# Design review of a nanobody against a Rhodocyclales acyl-CoA thioesterase

Target sequence: MTLLPAVPVEIRELVLPMLANHHGTLFAGQGLQLMAKVAFMAARSLANCEVVMAGASAIDFLSPIPIGHVLTLRGQVVRVGRSSMTVQVTGLSEKAGSPATEVLGGTFEMVAIDADGRPCPIALP

Starting nanobody sequence: QVQLVESGGGLVQVGGSLRLSCVVSGSDIEDAFMGWYRQAPGKRREMVADITEKGFPLYAGSVKGRFTISRDNAKKTSYLQMNNVKPEDTGVYYCRLDDDGDYWGQGTQVTVSS

Predicted complex (target, then binder):
């Protein structure tokens, strides 16, 4: 098990009506976009290069996320290769007075690239 | 002692397909980046495709959706499958290996004719 140098990245989003479907819950596509953003930020914080998403897997939408909930997404780099990184993302939903519950997650493969679009080696301290 | 030998180049008609191969000797390629680059007459050598040590492909915008890079580490070989070729794909195609050093093949000519 390799020690990972990166601190987890978090973002928080209030689910507003403009982000919701006609049933009053967050569009799955918006949830996916937020997960991808967190994965990008986590990978970029580790690499000395620009990063791109090479793939995503194990994308789960476990529960609807109602308008008025706060969605907290956490991205953690869990594997580092020469130019690639695996980021696990989890999302918790909460409303005032209630415990946060896990409502979405996914695994994202990120690749470091240089200015020419070539793979960029990741140096670990 | 690292050597890269391209093969599979030649004449191909517009809309046709061609597969390039690059065999590496003198190196264990498991941790290397591999790539394909091309140079048309009077132009700079440009990246066509790269593939990471984990097998994630990266493509130039001009070839995305038409070309596929792959690797077979057991055979120490990189492949470039060229589909739906266009006249602007004409040029010399070079294999690249990037590990502790930066190595290039001799190049193979691809000519797209109408």
């Amino acid at each position: 098990m390799t020690l990972l140098p990166a601190v987890p990245v978090e973002i928080r989003e209030l689910v507003l009506p403009m982000l919701a479907n006609h049933h009053g819950t967050l569009f799955a596509g918006q949830g996916l976009q937020l997960m991808a953003k967190v994965a990008f930020m986590a990978a970029r914080s580790l690499a000395n290069c620009e990063v791109v998403m090479a793939g995503a897997s194990a994308i789960d939408f476990l529960s609807p996320i109602p308008i008025g909930h706060v969605l907290t997404l956490r991205g953690q780099v869990v594997r580092v290769g020469r130019s690639s990184m695996t980021v696990q993302v989890t999302g918790l939903s909460e409303k005032a007075g209630s415990p946060a519950t896990e409502v979405l997650g996914g695994t994202f493969e990120m690749v470091a690239i240089d200015a020419d679009g070539r793979p960029c080696p990741i140096a670990l301290p | 002692q690292v050597q890269l030998v391209e093969s599979g180049g030649g004449l191909v008609q517009v809309g046709g397909s061609l597969r390039l191969s690059c065999v590496v000797s003198g190196s264990d390629i498991e941790d290397a980046f591999m790539g394909w680059y091309r140079q048309a007459p009077g132009k700079r050598r440009e990246m066509v495709a790269d593939i990471t040590e984990k097998g994630f492909p990266l493509y130039a915008g001009s070839v995305k959706g038409r070309f596929t890079i792959s690797r077979d580490n057991a055979k120490k070989t990189s492949y470039l499958q060229m589909n739906n070729v266009k006249p602007e794909d004409t040029g010399v195609y070079y294999c690249r290996l990037d590990d502790d050093g930066d190595y290039w093949g001799q190049g193979t000519q691809v000519t797209v004719s109408s």

The modelled site on the thioesterase combined strands and loops. The strands supplied Val52, Ala54, Arg79, Val80, Ser84, Met85, Thr86, Glu109 and Val111, and the loops supplied Gly81 to Ser83, Ile113, and Gly117 to Pro121. All structures and binding effects described here were computed, and none was measured.

Each trial made one replacement in the baseline, meaning the best nanobody design up to that point. Numbering runs sequentially along each chain and follows no antibody scheme.

Trial 1. Asp98Glu was predicted to make the nanobody a looser binder than the baseline. It lengthened a CDR3 side chain by one carbon and kept the charge. Neither version could be placed reliably on the target, so no contacts explained the loss.

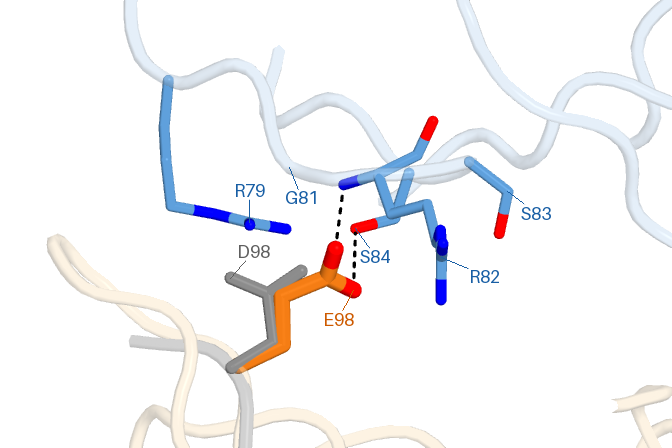
Asp98Glu, with the old binder overlaid on the new pose, shows the old side chain in gray, the new in orange, and target Arg79 and Gly81 to Ser84 in blue. The close-ups each come from a single predicted structure, whose polar contacts are dashed; the discussion ignores those that don't recur across predictions.

Trial 2. The computed verdict on Phe56Leu was essentially unchanged binding, and Phe56 stayed. The binding geometry remained uncertain, though the result suggested that this CDR2 position could accept another hydrophobic side chain.

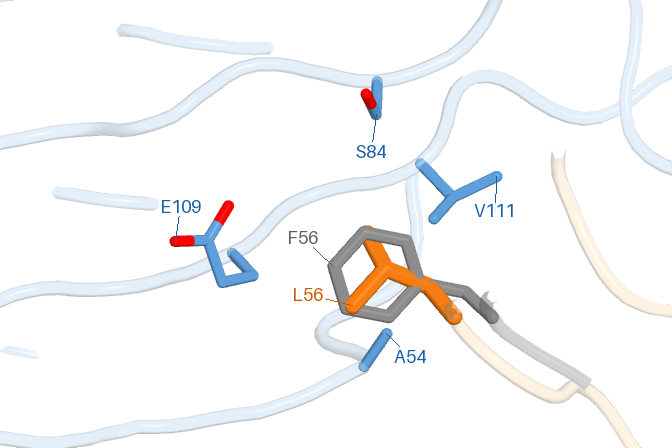
Phe56Leu is shown with target Ala54, Ser84, Glu109 and Val111.

Trial 3. With Asp98Trp in place, the modelled binder appeared to underperform the baseline. There was again no dependable pose, but both a longer acid and a bulky aromatic had now fared worse than the short aspartate.

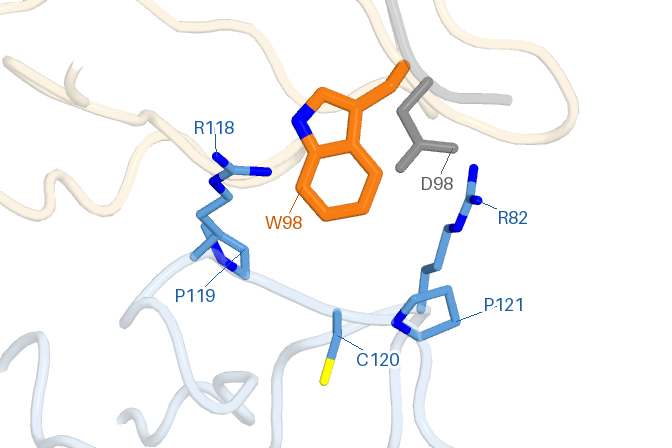
Asp98Trp is shown with target Arg82 and Arg118 to Pro121.

Trial 4. Given Phe56Asn, the variant was expected to fall short of the baseline in binding the target. Its contacts were unresolved. Since leucine had been tolerated, the polar amide may have cost more through lost hydrophobicity than through loss of the ring.

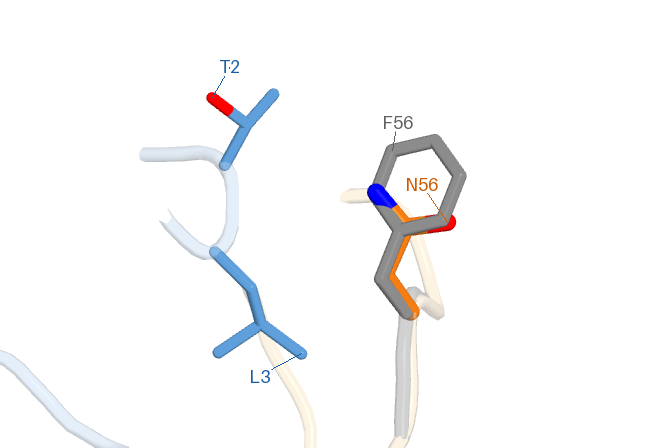
Phe56Asn is shown with target Thr2 and Leu3, the old binder overlaid on the new pose.

Trial 5. Phe33Glu was flagged in the prediction as probably looser than the baseline. It exchanged an aromatic ring in CDR1 for a charged group, which is costly to bury, but the placement was too uncertain to confirm that explanation.

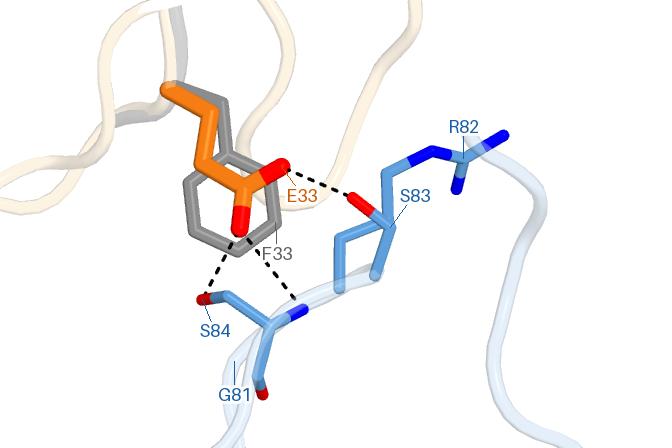
Phe33Glu is shown with target Gly81 to Ser84, the old binder overlaid on the new pose.

Trial 6. The Thr52Pro variant's predicted affinity sank below the baseline's. Proline removed a hydroxyl and a backbone NH and restricted the CDR2 backbone. Without a trustworthy pose, these effects could not be separated.

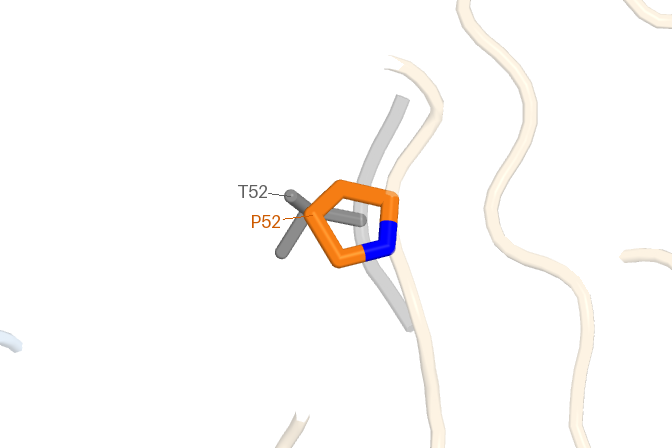
Thr52Pro is shown with the old binder overlaid on the new pose and no target residue near enough to draw.

Trial 7. Leu58Ile likely made the nanobody a looser binder than the baseline, according to the prediction. No reliable contacts were available. The two side chains are isomers, which pointed to shape as a factor at this CDR2 position.

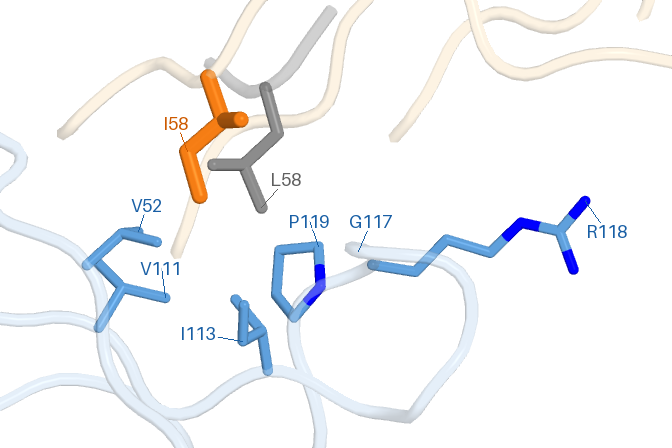
Leu58Ile is shown with target Val52, Val111, Ile113 and Pro119.

Trial 8. For Asp50Ser, the computed verdict was reduced binding. Serine shortened this CDR2 side chain and removed its negative charge. That charge might have suited a site with several arginines, but the nanobody still had no settled orientation to support the idea.

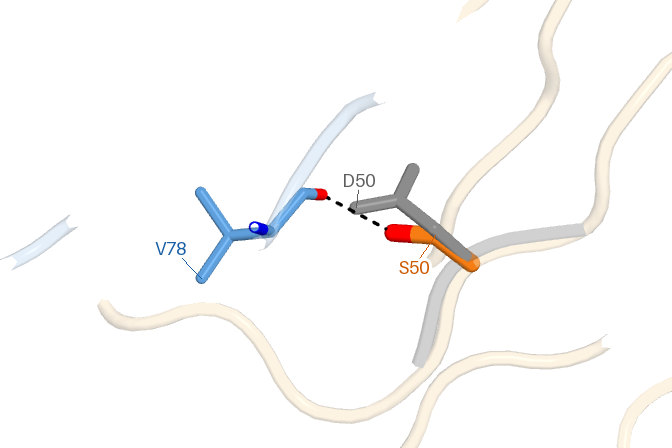
Asp50Ser is shown with target Val78, the old binder overlaid on the new pose.

Trial 9. With Phe33Ile in place, the modelled nanobody appeared to outbind the baseline. It now took a well-defined pose, with Ile33 resting against target Arg82, Ser83 and Pro119. Given the loss with glutamate, this position seemed to favor a nonpolar side chain more compact than phenylalanine. Phe33Ile was carried forward.

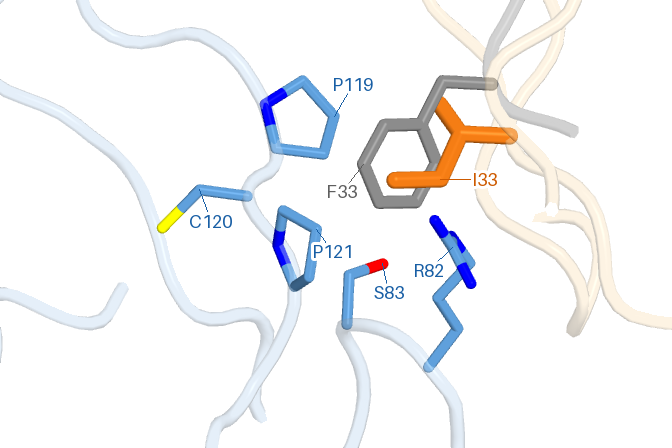
Phe33Ile is shown with target Arg82, Ser83 and Pro119 to Pro121.

Trial 10. Given Lys54Phe, the variant was expected to surpass the baseline in binding. Lys54 in CDR2 had lain against target Arg79, bringing two positive charges together. Phenylalanine kept that contact without the repulsion and also reached target Gly81, Ser84 and Met85. Nearby, a hydrogen bond to target Ser84 passed from binder Glu53 to Thr52. Charge relief and broader packing may both have helped, and Lys54Phe joined the baseline.

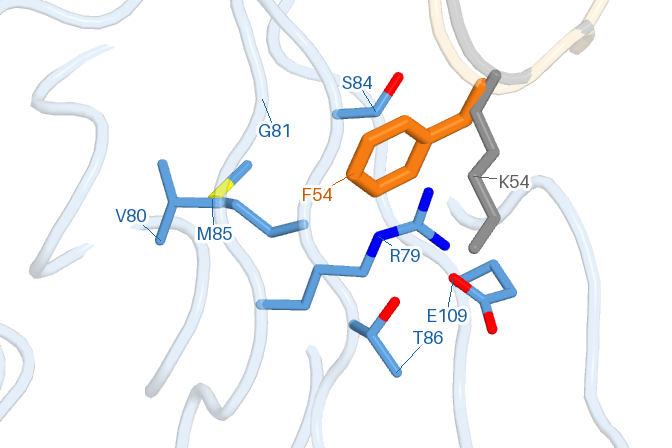
Lys54Phe is shown with target Arg79, Gly81, Ser84 and Met85.

Trial 11. Glu53His was flagged by the prediction as probably far looser than the baseline. Glu53 in CDR2 had touched target Gly81 and Arg82 and formed hydrogen bonds to the backbone of Arg82, Ser83 and Ser84 and to the Ser83 side chain. The variant had no reliable pose. Histidine presumably could not match a carboxylate's ability to accept several hydrogen bonds from one loop.

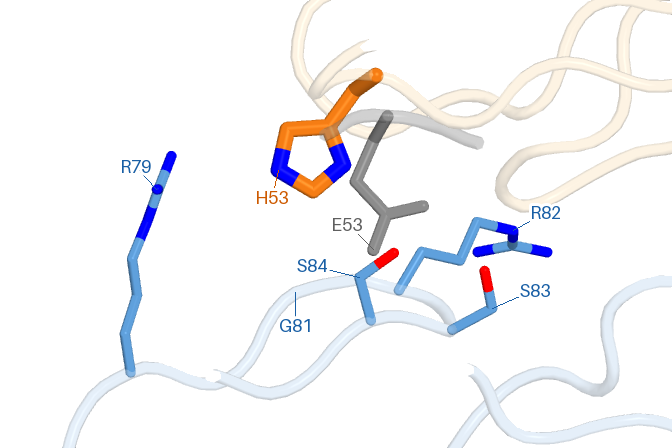
Glu53His is overlaid on the earlier design's pose, with target Arg79 and Gly81 to Ser84.

Trial 12. The Arg96Phe variant's predicted affinity sank far below the baseline's. Arg96 in CDR3 had sat near target Arg118, an apparently unfavorable pairing of like charges, yet replacing it left the complex poorly defined. The contacts did not explain this, although the arginine may have supported the nanobody's own loop structure.

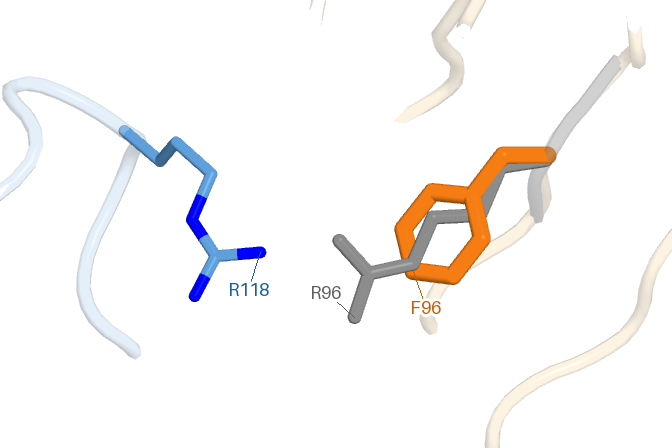
Arg96Phe is overlaid on the earlier design's pose, with target Arg118.

Trial 13. Thr52Ile was predicted to make the nanobody a much looser binder than the baseline. Thr52 had hydrogen-bonded to target Ser84 while nestling against Val111 and Pro119, and the variant could not be positioned with confidence. Isoleucine kept the branching but put an ethyl group in place of the hydroxyl. Together with the proline result, this suggested a need for a small side chain able to hydrogen-bond.

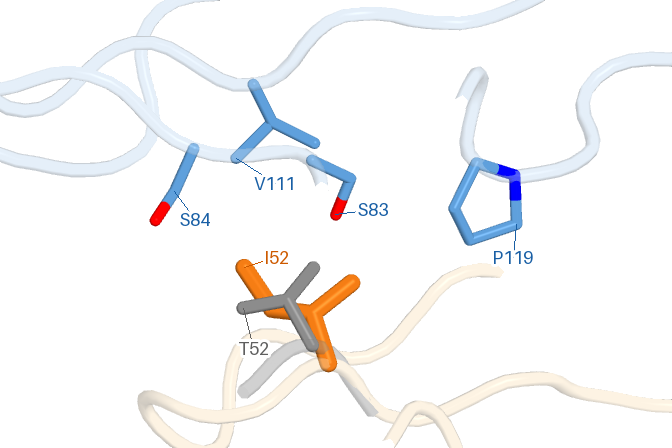
Thr52Ile is shown with target Ser83, Ser84, Val111 and Pro119.

Trial 14. The computed verdict on Asp99Ser was roughly unchanged binding, so Asp99 stayed. Both versions of this CDR3 residue hydrogen-bonded to target Arg82 through their own backbone, which probably explained why the side chain mattered little.

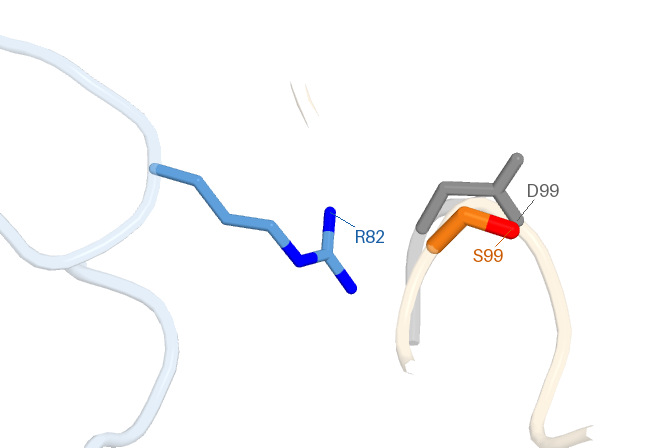
Asp99Ser is shown with target Arg82.

Trial 15. With Asp50Tyr in place, the modelled binder appeared to underperform the baseline. Tyrosine kept the aspartate's contact with target Pro119, added one with Arg118 and hydrogen-bonded to the Gly117 backbone. Binder Asp100 also gained a salt bridge to target Arg82. However, binder Met47 lost its contact with target Arg118, Thr52 its contact with Pro119, and Glu53 its hydrogen bond to the Ser83 side chain. The ring may have displaced its neighbors, and, like serine, it lacked the negative charge.

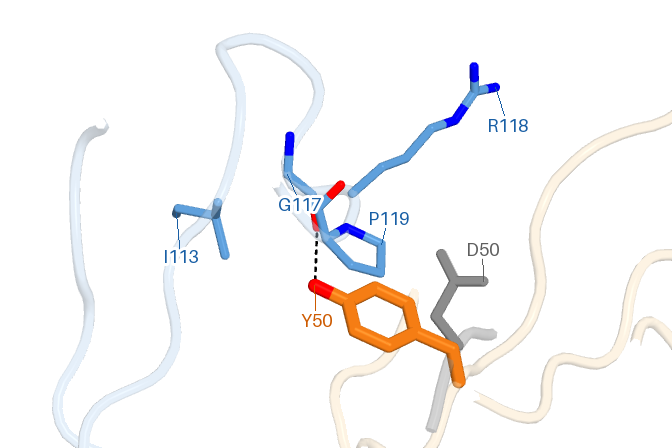
Asp50Tyr is shown with target Ile113 and Gly117 to Pro119.

Trial 16. Given Leu58Phe, the variant was expected to surpass the baseline in binding by a wide margin. Leucine had reached only target Pro119, whereas phenylalanine also covered Val52 and Val111. In CDR1, Asp31 gained packing against target Arg82 and a hydrogen bond to its backbone, and Ile33 reached target Cys120. The broad ring probably spanned a hydrophobic patch that leucine and isoleucine were too small to cover. Leu58Phe was carried forward.

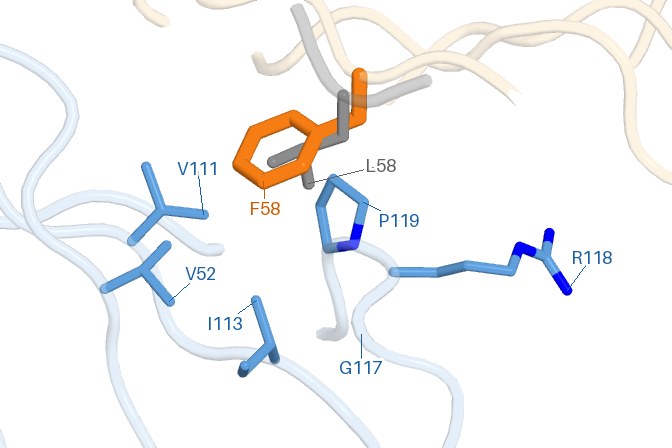
Leu58Phe is shown with target Val52, Val111, Ile113 and Pro119.

Trial 17. Thr52Ile, repeated on the new baseline, was flagged in the prediction as probably far looser. This time the pose held, and isoleucine still touched target Val111 and Pro119, but the hydrogen bond to Ser84 was gone. Target Arg118 lost its packing with binder Tyr37 and its salt bridge with Asp50, and binder Phe54 lost contact with target Arg79. A new contact between binder Phe58 and target Ile113 did not compensate. The missing hydroxyl, the added bulk or both seemed to unsettle the wider interface.

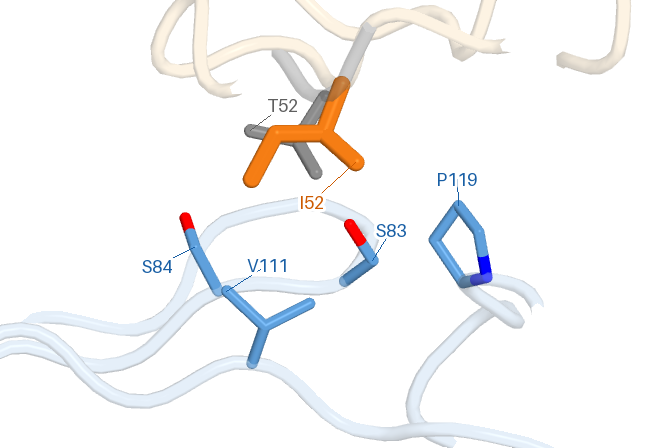
Thr52Ile is shown beside target Ser83, Ser84, Val111 and Pro119.

Trial 18. The Phe54Val variant's predicted affinity fell far below the baseline's. Valine touched only target Ser84, giving up Arg79, Gly81 and Met85. Binder Thr52 lost its hydrogen bond to Ser84, and binder Asp31 and Phe56 lost their packing against target Arg82 and Glu109, respectively. Because valine is also uncharged, phenylalanine's advantage over lysine probably involved its size and flat surface as well as charge removal.

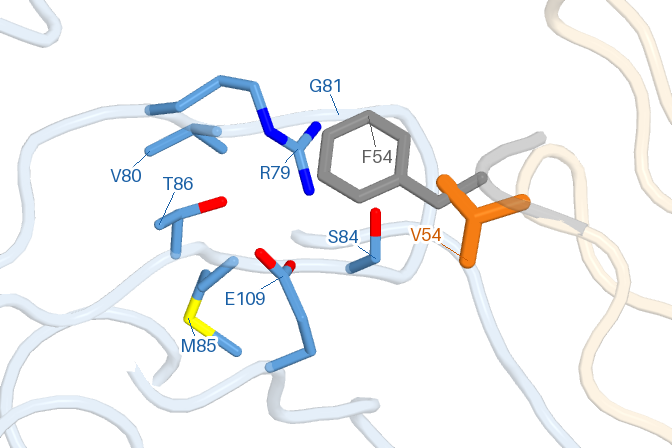
Phe54Val is shown with target Arg79, Gly81, Ser84 and Met85.

The best design came from trial 16 and carried Phe33Ile, Lys54Phe and Leu58Phe. It had a confidently modelled interface and was predicted to bind far better than the starting nanobody.

Final sequence: QVQLVESGGGLVQVGGSLRLSCVVSGSDIEDAIMGWYRQAPGKRREMVADITEFGFPFYAGSVKGRFTISRDNAKKTSYLQMNNVKPEDTGVYYCRLDDDGDYWGQGTQVTVSS

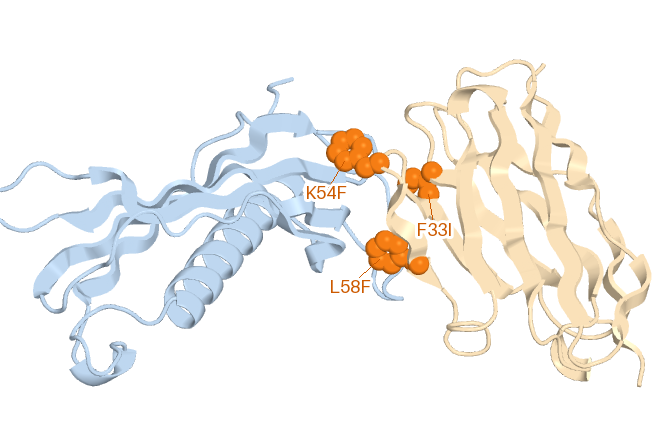
The final complex is shown with the target in pale blue, the binder in pale orange and the side chains that differ from the start as orange spheres.

Overall, the predictions favored a hydrogen-bonding center in CDR2 flanked by hydrophobic side chains. At that center, the carboxylate of binder Glu53 engaged target Arg82 to Ser84, and the hydroxyl of Thr52 met Ser84. Aromatic rings were favored at binder position 54, against target Arg79, Gly81, Ser84 and Met85, and at position 58, over target Val52, Val111 and Pro119. Binder position 33 did best with the compact, nonpolar isoleucine. Position 56, which lay against target Ala54, Glu109 and Val111, seemed to need hydrophobicity, though it was varied only before the pose was defined.

Short acids were preferred at binder positions 50 and 98, which in the final model formed salt bridges with target Arg118 and Arg82, respectively. Position 99 bonded through its backbone and tolerated serine. The predictions disfavored smaller branched side chains at binder positions 54 and 58, glutamate at 33, asparagine at 56, and bulky rings at 50 and 98. They also went against every replacement tried for Thr52, Glu53 and Arg96, even though Arg96 sat near a like charge.